# Side-chain swaps in a minibinder against ADP-ribosyl-(dinitrogen reductase) hydrolase

The target is ADP-ribosyl-(dinitrogen reductase) hydrolase from Pseudomonadota, or possibly one domain of it.

Target sequence: MKNLEISGGVLDKLANKHQVERKEVEQCFRNINGPLLIDNREDHRTNPPTLWFLSYTNKGRLLKIAYIQRGSTIHLRTCYEPNQNEISIYTSHTKRRVK

Starting binder sequence: NKREKKRKYLEREERRIKGLRKWWTEYFKEKRAALEAEKAVSKDKGAVEQKLKSLQDQKNLIFSIIKEMEKDLAEEMAAFAAQ

Modelled complex:
Amino acid sequence: MKNLEISGGVLDKLANKHQVERKEVEQCFRNINGPLLIDNREDHRTNPPTLWFLSYTNKGRLLKIAYIQRGSTIHLRTCYEPNQNEISIYTSHTKRRVK
Amino acid sequence: NKREKKRKYLEREERRIKGLRKWWTEYFKEKRAALEAEKAVSKDKGAVEQKLKSLQDQKNLIFSIIKEMEKDLAEEMAAFAAQ
Repeated sequence: MKNLEISGGVLDKLANKHQVERKEVEQCFRNINGPLLIDNREDHRTNPPTLWFLSYTNKGRLLKIAYIQRGSTIHLRTCYEPNQNEISIYTSHTKRRVK
Repeated sequence: NKREKKRKYLEREERRIKGLRKWWTEYFKEKRAALEAEKAVSKDKGAVEQKLKSLQDQKNLIFSIIKEMEKDLAEEMAAFAAQ
């Protein structure tokens, strides 16, 4: 996924704090099966807004992905295993796949 | 039979990817229509324009992923046909 930009600082946090590899983030984007939500927890100063979704890696690990998109470039903000509240929020926004 | 299993897999992938394209096409059509309606009555049209731009960026991402899936499938189908 050539358009995925992960800064060195974010990459270090993913590896050291969350045990998440770049390939897992790429798999989550490819496996998107639900909506892209706006992060409303903070004062909304980003332009463009931070978006987030939940997705599974190819091995079945559930991760939350938060990112900013600028044109064709994706800037990862964070990626980690979601807590139950985040899962409940995302599930409440999930649309069923079209028949 | 190994070849018949591969053919069925490719056919399922083709249907799955076509279904994804149809689903996301309708999804973004609905979301854009809702935002255009919001814009017509909004006191802050600039805020709605930012939502429309964000929606367009989301659409471009999803369809770039689908395009990669379609490209990969076409390559697999060509390789299968060459056997």

All structures and outcomes here are computed predictions, with no measured affinities behind them.

## The binder's two helices

What does I62Y do in the binder's second helix? It is expected to hurt, so the start remains the working design. Neither version has a reliable placement on the target, so contacts cannot explain the result.

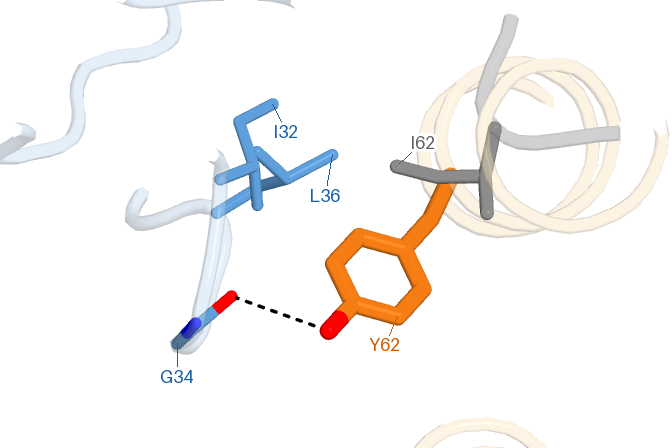
I62Y near target I32, G34 and L36, with the old side chain gray, the new one orange and target residues blue. Here and below, any dashes link polar atoms that lie close in one sampled model; the text follows the consensus of the predictions, so the two can differ.

How does S54H fare on the same helix? Predicted binding is about unchanged, and serine stays. With either the small hydroxyl or the larger imidazole ring, the binder's position is uncertain.

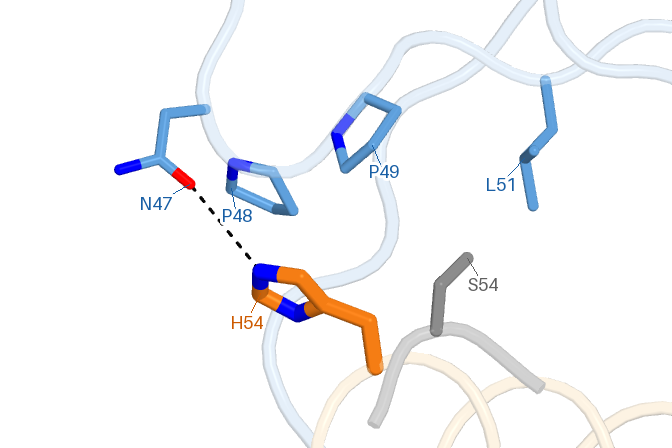
S54H with target N47, P48, P49 and L51.

What follows from W23Y in the first helix? The modelled interaction gets much stronger, and this mutant becomes the working design. The binder now takes a definite position, with its Y23 grazing target loop residues G34 and P35. The smaller ring may fit beside this loop more easily than tryptophan, though so light a contact hardly explains the size of the gain.

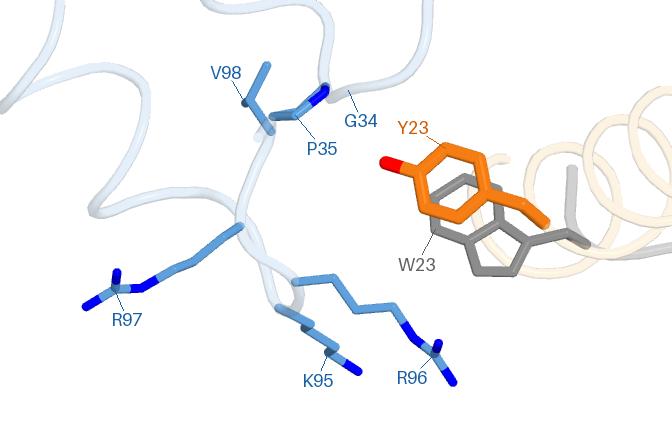
W23Y with target G34, P35 and the stretch from K95 to V98.

## Around target L36

What happens when Q58A shortens a side chain on the second helix? The predicted effect is strongly negative, so glutamine stays. Binder Q58 rests against target L36 and L51, whereas the alanine mutant has no dependable placement. Glutamine's methylene groups probably supply a contact with these leucines that a methyl cannot reach.

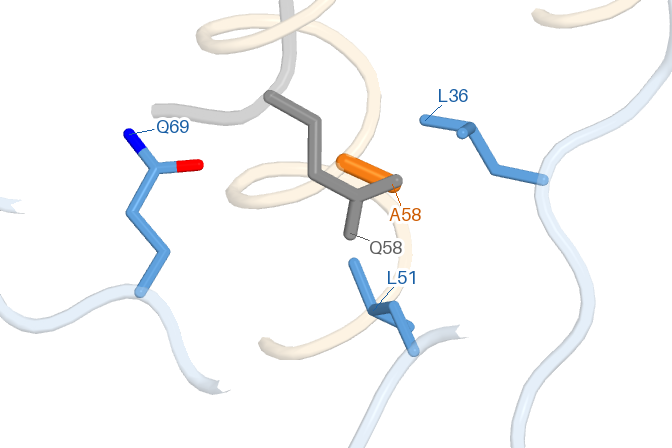
Q58A with target L36, L51 and Q69.

How does W24N, on the first helix, compare with the working design? By the model, it is far less likely to bind and is dropped. Binder W24 covers target I32, G34 and L36, and with asparagine the binding arrangement becomes uncertain. A small polar amide is presumably a poor cover for this largely nonpolar patch.

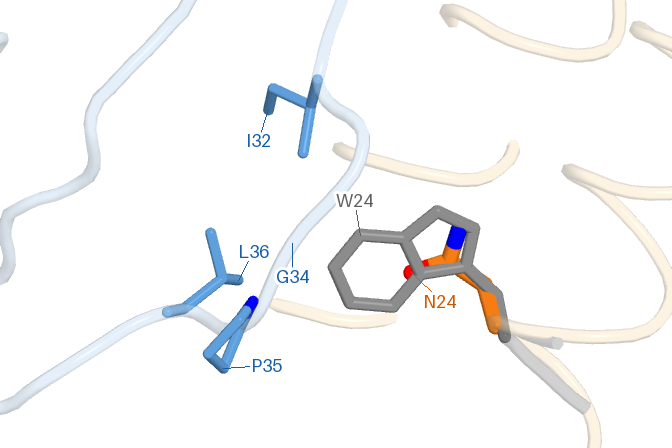
W24N laid onto the earlier design's pose, with target I32, G34, P35 and L36.

## Around target R30 and K95

What does an acid on the second helix do in M69E? It is expected to hurt badly, and methionine is kept. Binder M69 lies against target R30, but the mutant cannot be placed reliably. Although glutamate could in principle pair with arginine, methionine's flexible, nonpolar contact seems more useful here.

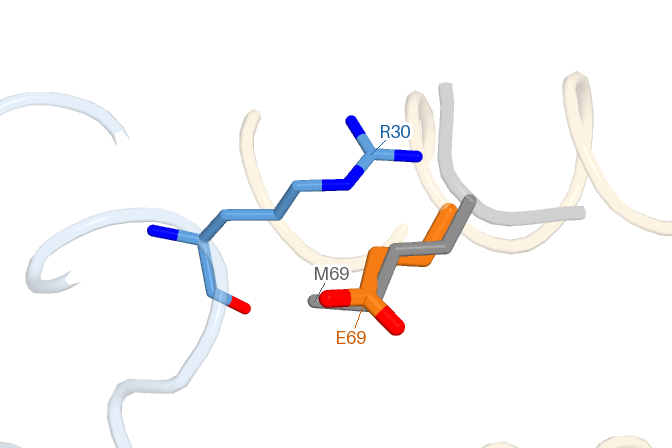
M69E beside target R30.

Does shortening a first-helix acid through E30D matter? The predicted effect is neutral, and the swap is not kept. Binder E30 only brushes target K95, and aspartate has no lasting target contact, suggesting that little depends on this touch.

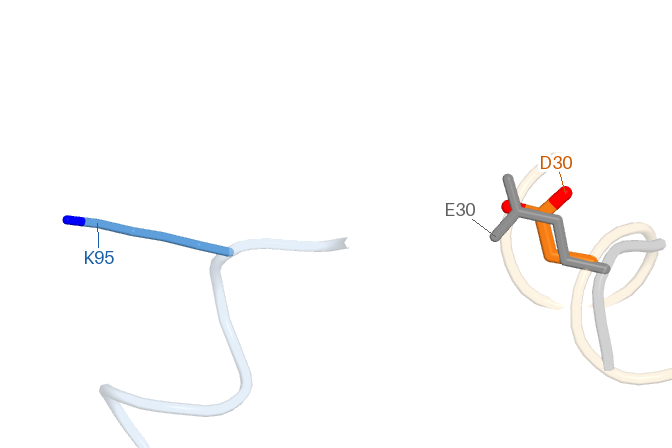
E30D beside target K95.

What comes of D72I, which trades a second-helix charge for a branched hydrocarbon? The modelled interaction gets far weaker, so aspartate remains. Binder D72 forms a salt bridge with target R30. Isoleucine cannot do so, which probably explains why the mutant loses its defined position.

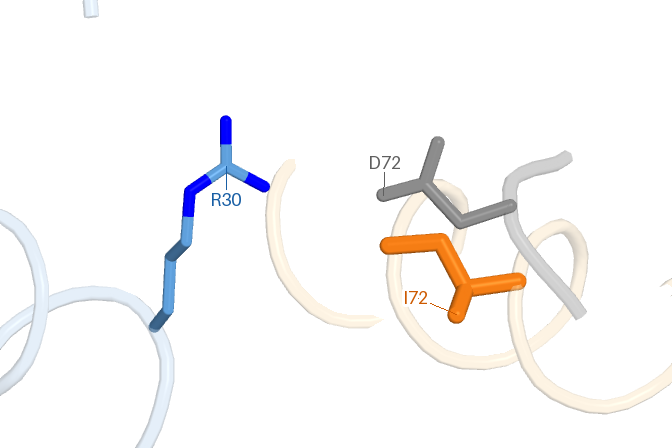
D72I beside target R30.

How does the second helix respond to a ring in I65Y? The predicted effect is large and negative, and the swap is discarded. Binder I65 nestles against target F29 and R30, while the tyrosine mutant has no trustworthy fit. The longer, flat side chain may not suit the space isoleucine fills.

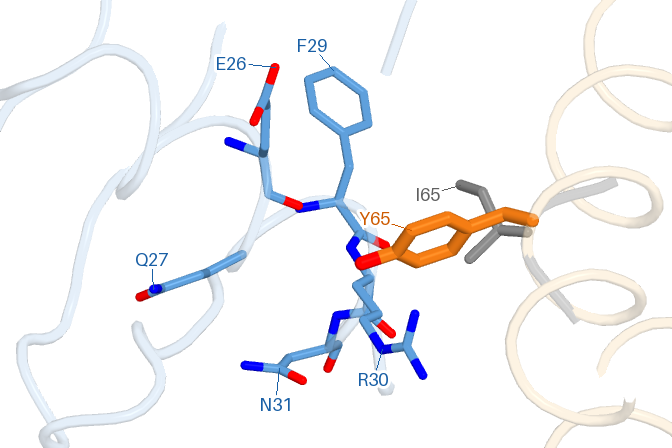
I65Y overlaid on the earlier design's pose, with target E26, Q27, F29, R30 and N31.

What about M69D, with a shorter acid than glutamate? It is expected to hurt, and methionine again stays. Aspartate replaces methionine's contact with a salt bridge to target R30. Elsewhere, however, binder D57 loses its contact with target Q69 and its hydrogen bond to the backbone of target G71. The new charge pair apparently does not repay what is given up.

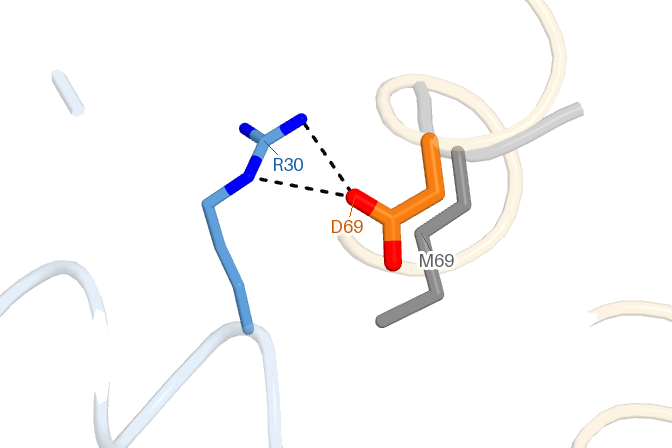
M69D beside target R30.

How does an acid fare one helical turn away, in I65D? This mutant is much less likely to bind, by the model, and is set aside. Isoleucine's contacts with target F29 and R30 give way to an uncertain placement. Stripping water from a carboxylate is costly, which may matter here even with arginine nearby.

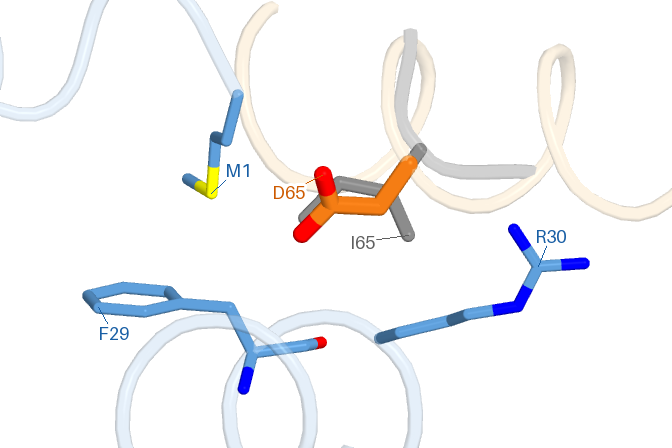
I65D laid onto the earlier design's pose, with target M1, F29 and R30.

What does the small, uncharged side chain of I65S do? It is expected to hurt greatly, leaving the working design as it is. No clear binding arrangement emerges, probably because serine lacks the nonpolar bulk that isoleucine presents to target F29 and R30.

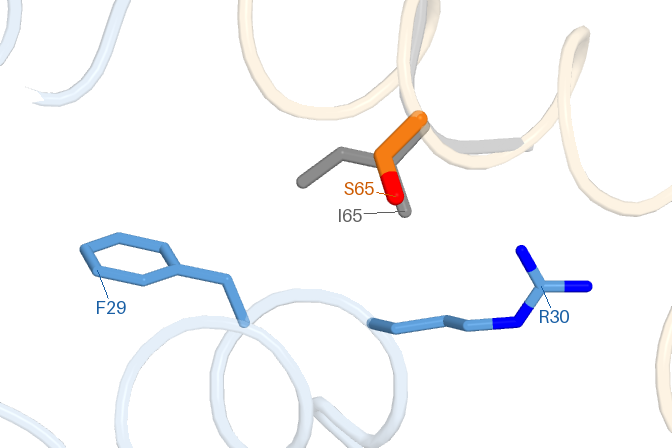
I65S superimposed on the earlier design's pose, with target F29 and R30.

And a longer neutral side chain, in I65Q? Modelled binding weakens sharply, so isoleucine is retained. Glutamine has more reach than serine, yet the binder's position is again unresolved. Length alone seems unable to replace a branched hydrocarbon against target F29 and R30.

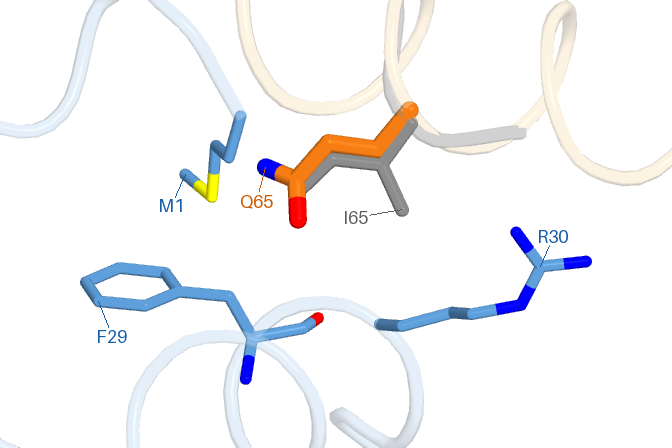
I65Q overlaid on the earlier design's pose, with target M1, F29 and R30.

## The target's I32 loop and its surroundings

What is the effect of an amide on the first helix, in L20Q? It is expected to help, and the mutant becomes the working design, carrying W23Y with it. Binder L20 only skims target I32 and N33, whereas glutamine hydrogen-bonds to the backbone of I32. Loops often leave backbone groups available, and a directed bond to one is plausibly worth more than a glancing nonpolar touch.

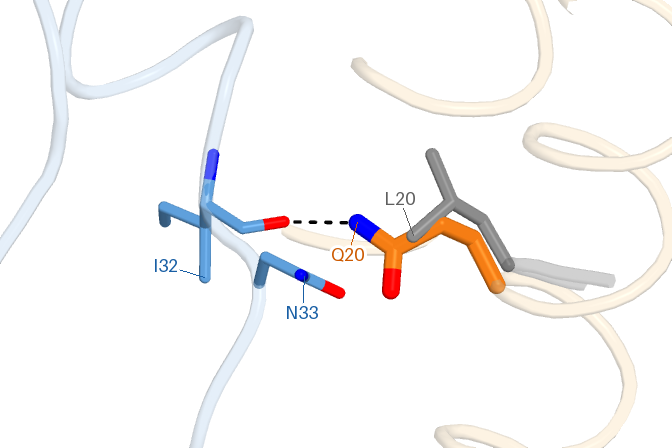
L20Q with target I32 and N33.

How does the longer, positively charged side chain of Q58R fare? Its predicted effect is heavily negative, and it is not adopted. In the working design binder Q58 leans on target L51, while the arginine mutant lacks a reliable placement. Together with the alanine result, this suggests a need for a medium-sized, uncharged side chain.

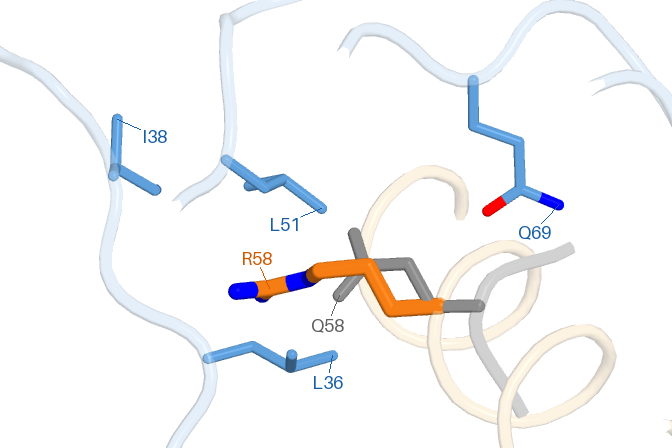
Q58R with target L36, I38, L51 and Q69.

What happens when I65A leaves a methyl group? The model makes binding far less likely, so isoleucine stays. The mutant has no settled position against target F29 and R30. Since alanine is nonpolar too, size and shape appear to count alongside hydrophobicity.

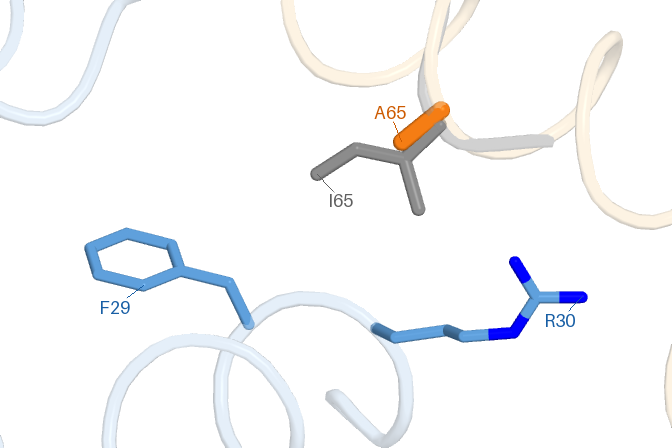
I65A laid onto the earlier design's pose, with target F29 and R30.

What does E30D do now that the binder carries Q20? The modelled interaction stays about as strong, and glutamate is kept. Here binder E30 forms a salt bridge with target R97, while aspartate finds no steady partner. That bridge evidently adds little, perhaps because water competes for both charges.

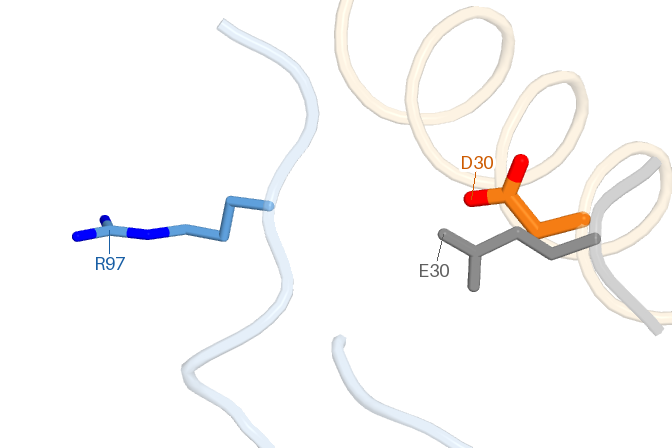
E30D beside target R97.

What results from the smaller aromatic ring of W24F? The predicted effect is strongly positive, and the swap joins the working design. Where tryptophan spans target I32, G34 and L36, phenylalanine sits against I32 alone, and the binder shifts. Binder R16 gains hydrogen bonds to target N31 and the backbone of target R30, and binder Q20 also bonds to that backbone. Meanwhile, binder D57 gives up its packing against target Q69 and its bond to the backbone of target G71. Unlike asparagine, phenylalanine keeps a nonpolar ring here, and its compactness may let the first helix settle more favorably.

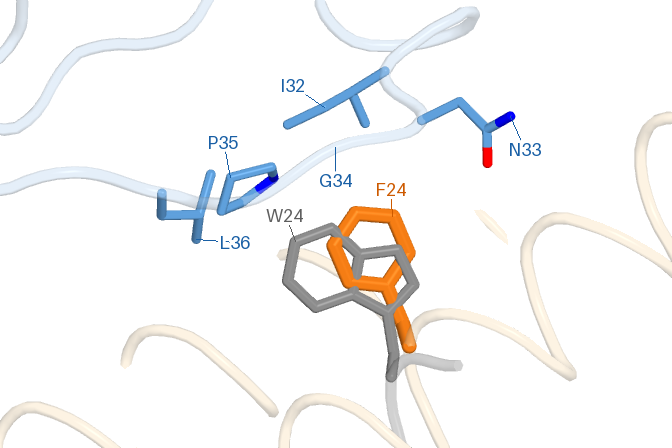
W24F with target I32, N33, G34, P35 and L36.

## The whole interface

The best design overall carries L20Q/W23Y/W24F. Its interface is confidently modelled, and it is predicted to be far more likely to bind than the start.

Final binder sequence: NKREKKRKYLEREERRIKGQRKYFTEYFKEKRAALEAEKAVSKDKGAVEQKLKSLQDQKNLIFSIIKEMEKDLAEEMAAFAAQ

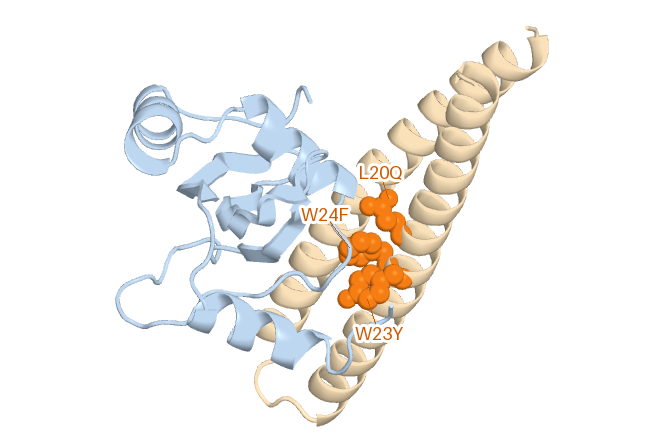
The final complex, with the target pale blue, the binder pale orange and the side chains from L20Q/W23Y/W24F as orange spheres.

On the binder's first helix, the predictions favor hydrogen-bonding side chains and moderately sized rings facing the target stretch from R30 to L36. Binder R16 and Q20 bond to the target backbone, with R16 also reaching target N31. Binder Y23 meets target G34 and binder F24 meets target I32, each preferred over tryptophan. Binder Y27 rests on target P35 and bonds to the backbone of target L36.

On the second helix, they favor close nonpolar contact followed by a well-placed acid. Binder Q58 lies against target L36 and L51, and binder I62 against target I32 and L36. Binder I65 fits against target M1, F29 and R30, and that arginine also receives packing from binder M69 and a salt bridge from binder D72. Binder L61 contacts target Q69 and I74, and the backbone of binder D57 bonds to Q69, although these binder positions, like R16 and Y27, are untested by swaps.

The predictions argue against smaller, polar or aromatic replacements for binder I65, acids at 69, isoleucine in place of the acid at 72, tyrosine at 62, alanine or arginine at 58, and asparagine at 24. They are indifferent to the swaps tried at binder positions 30 and 54.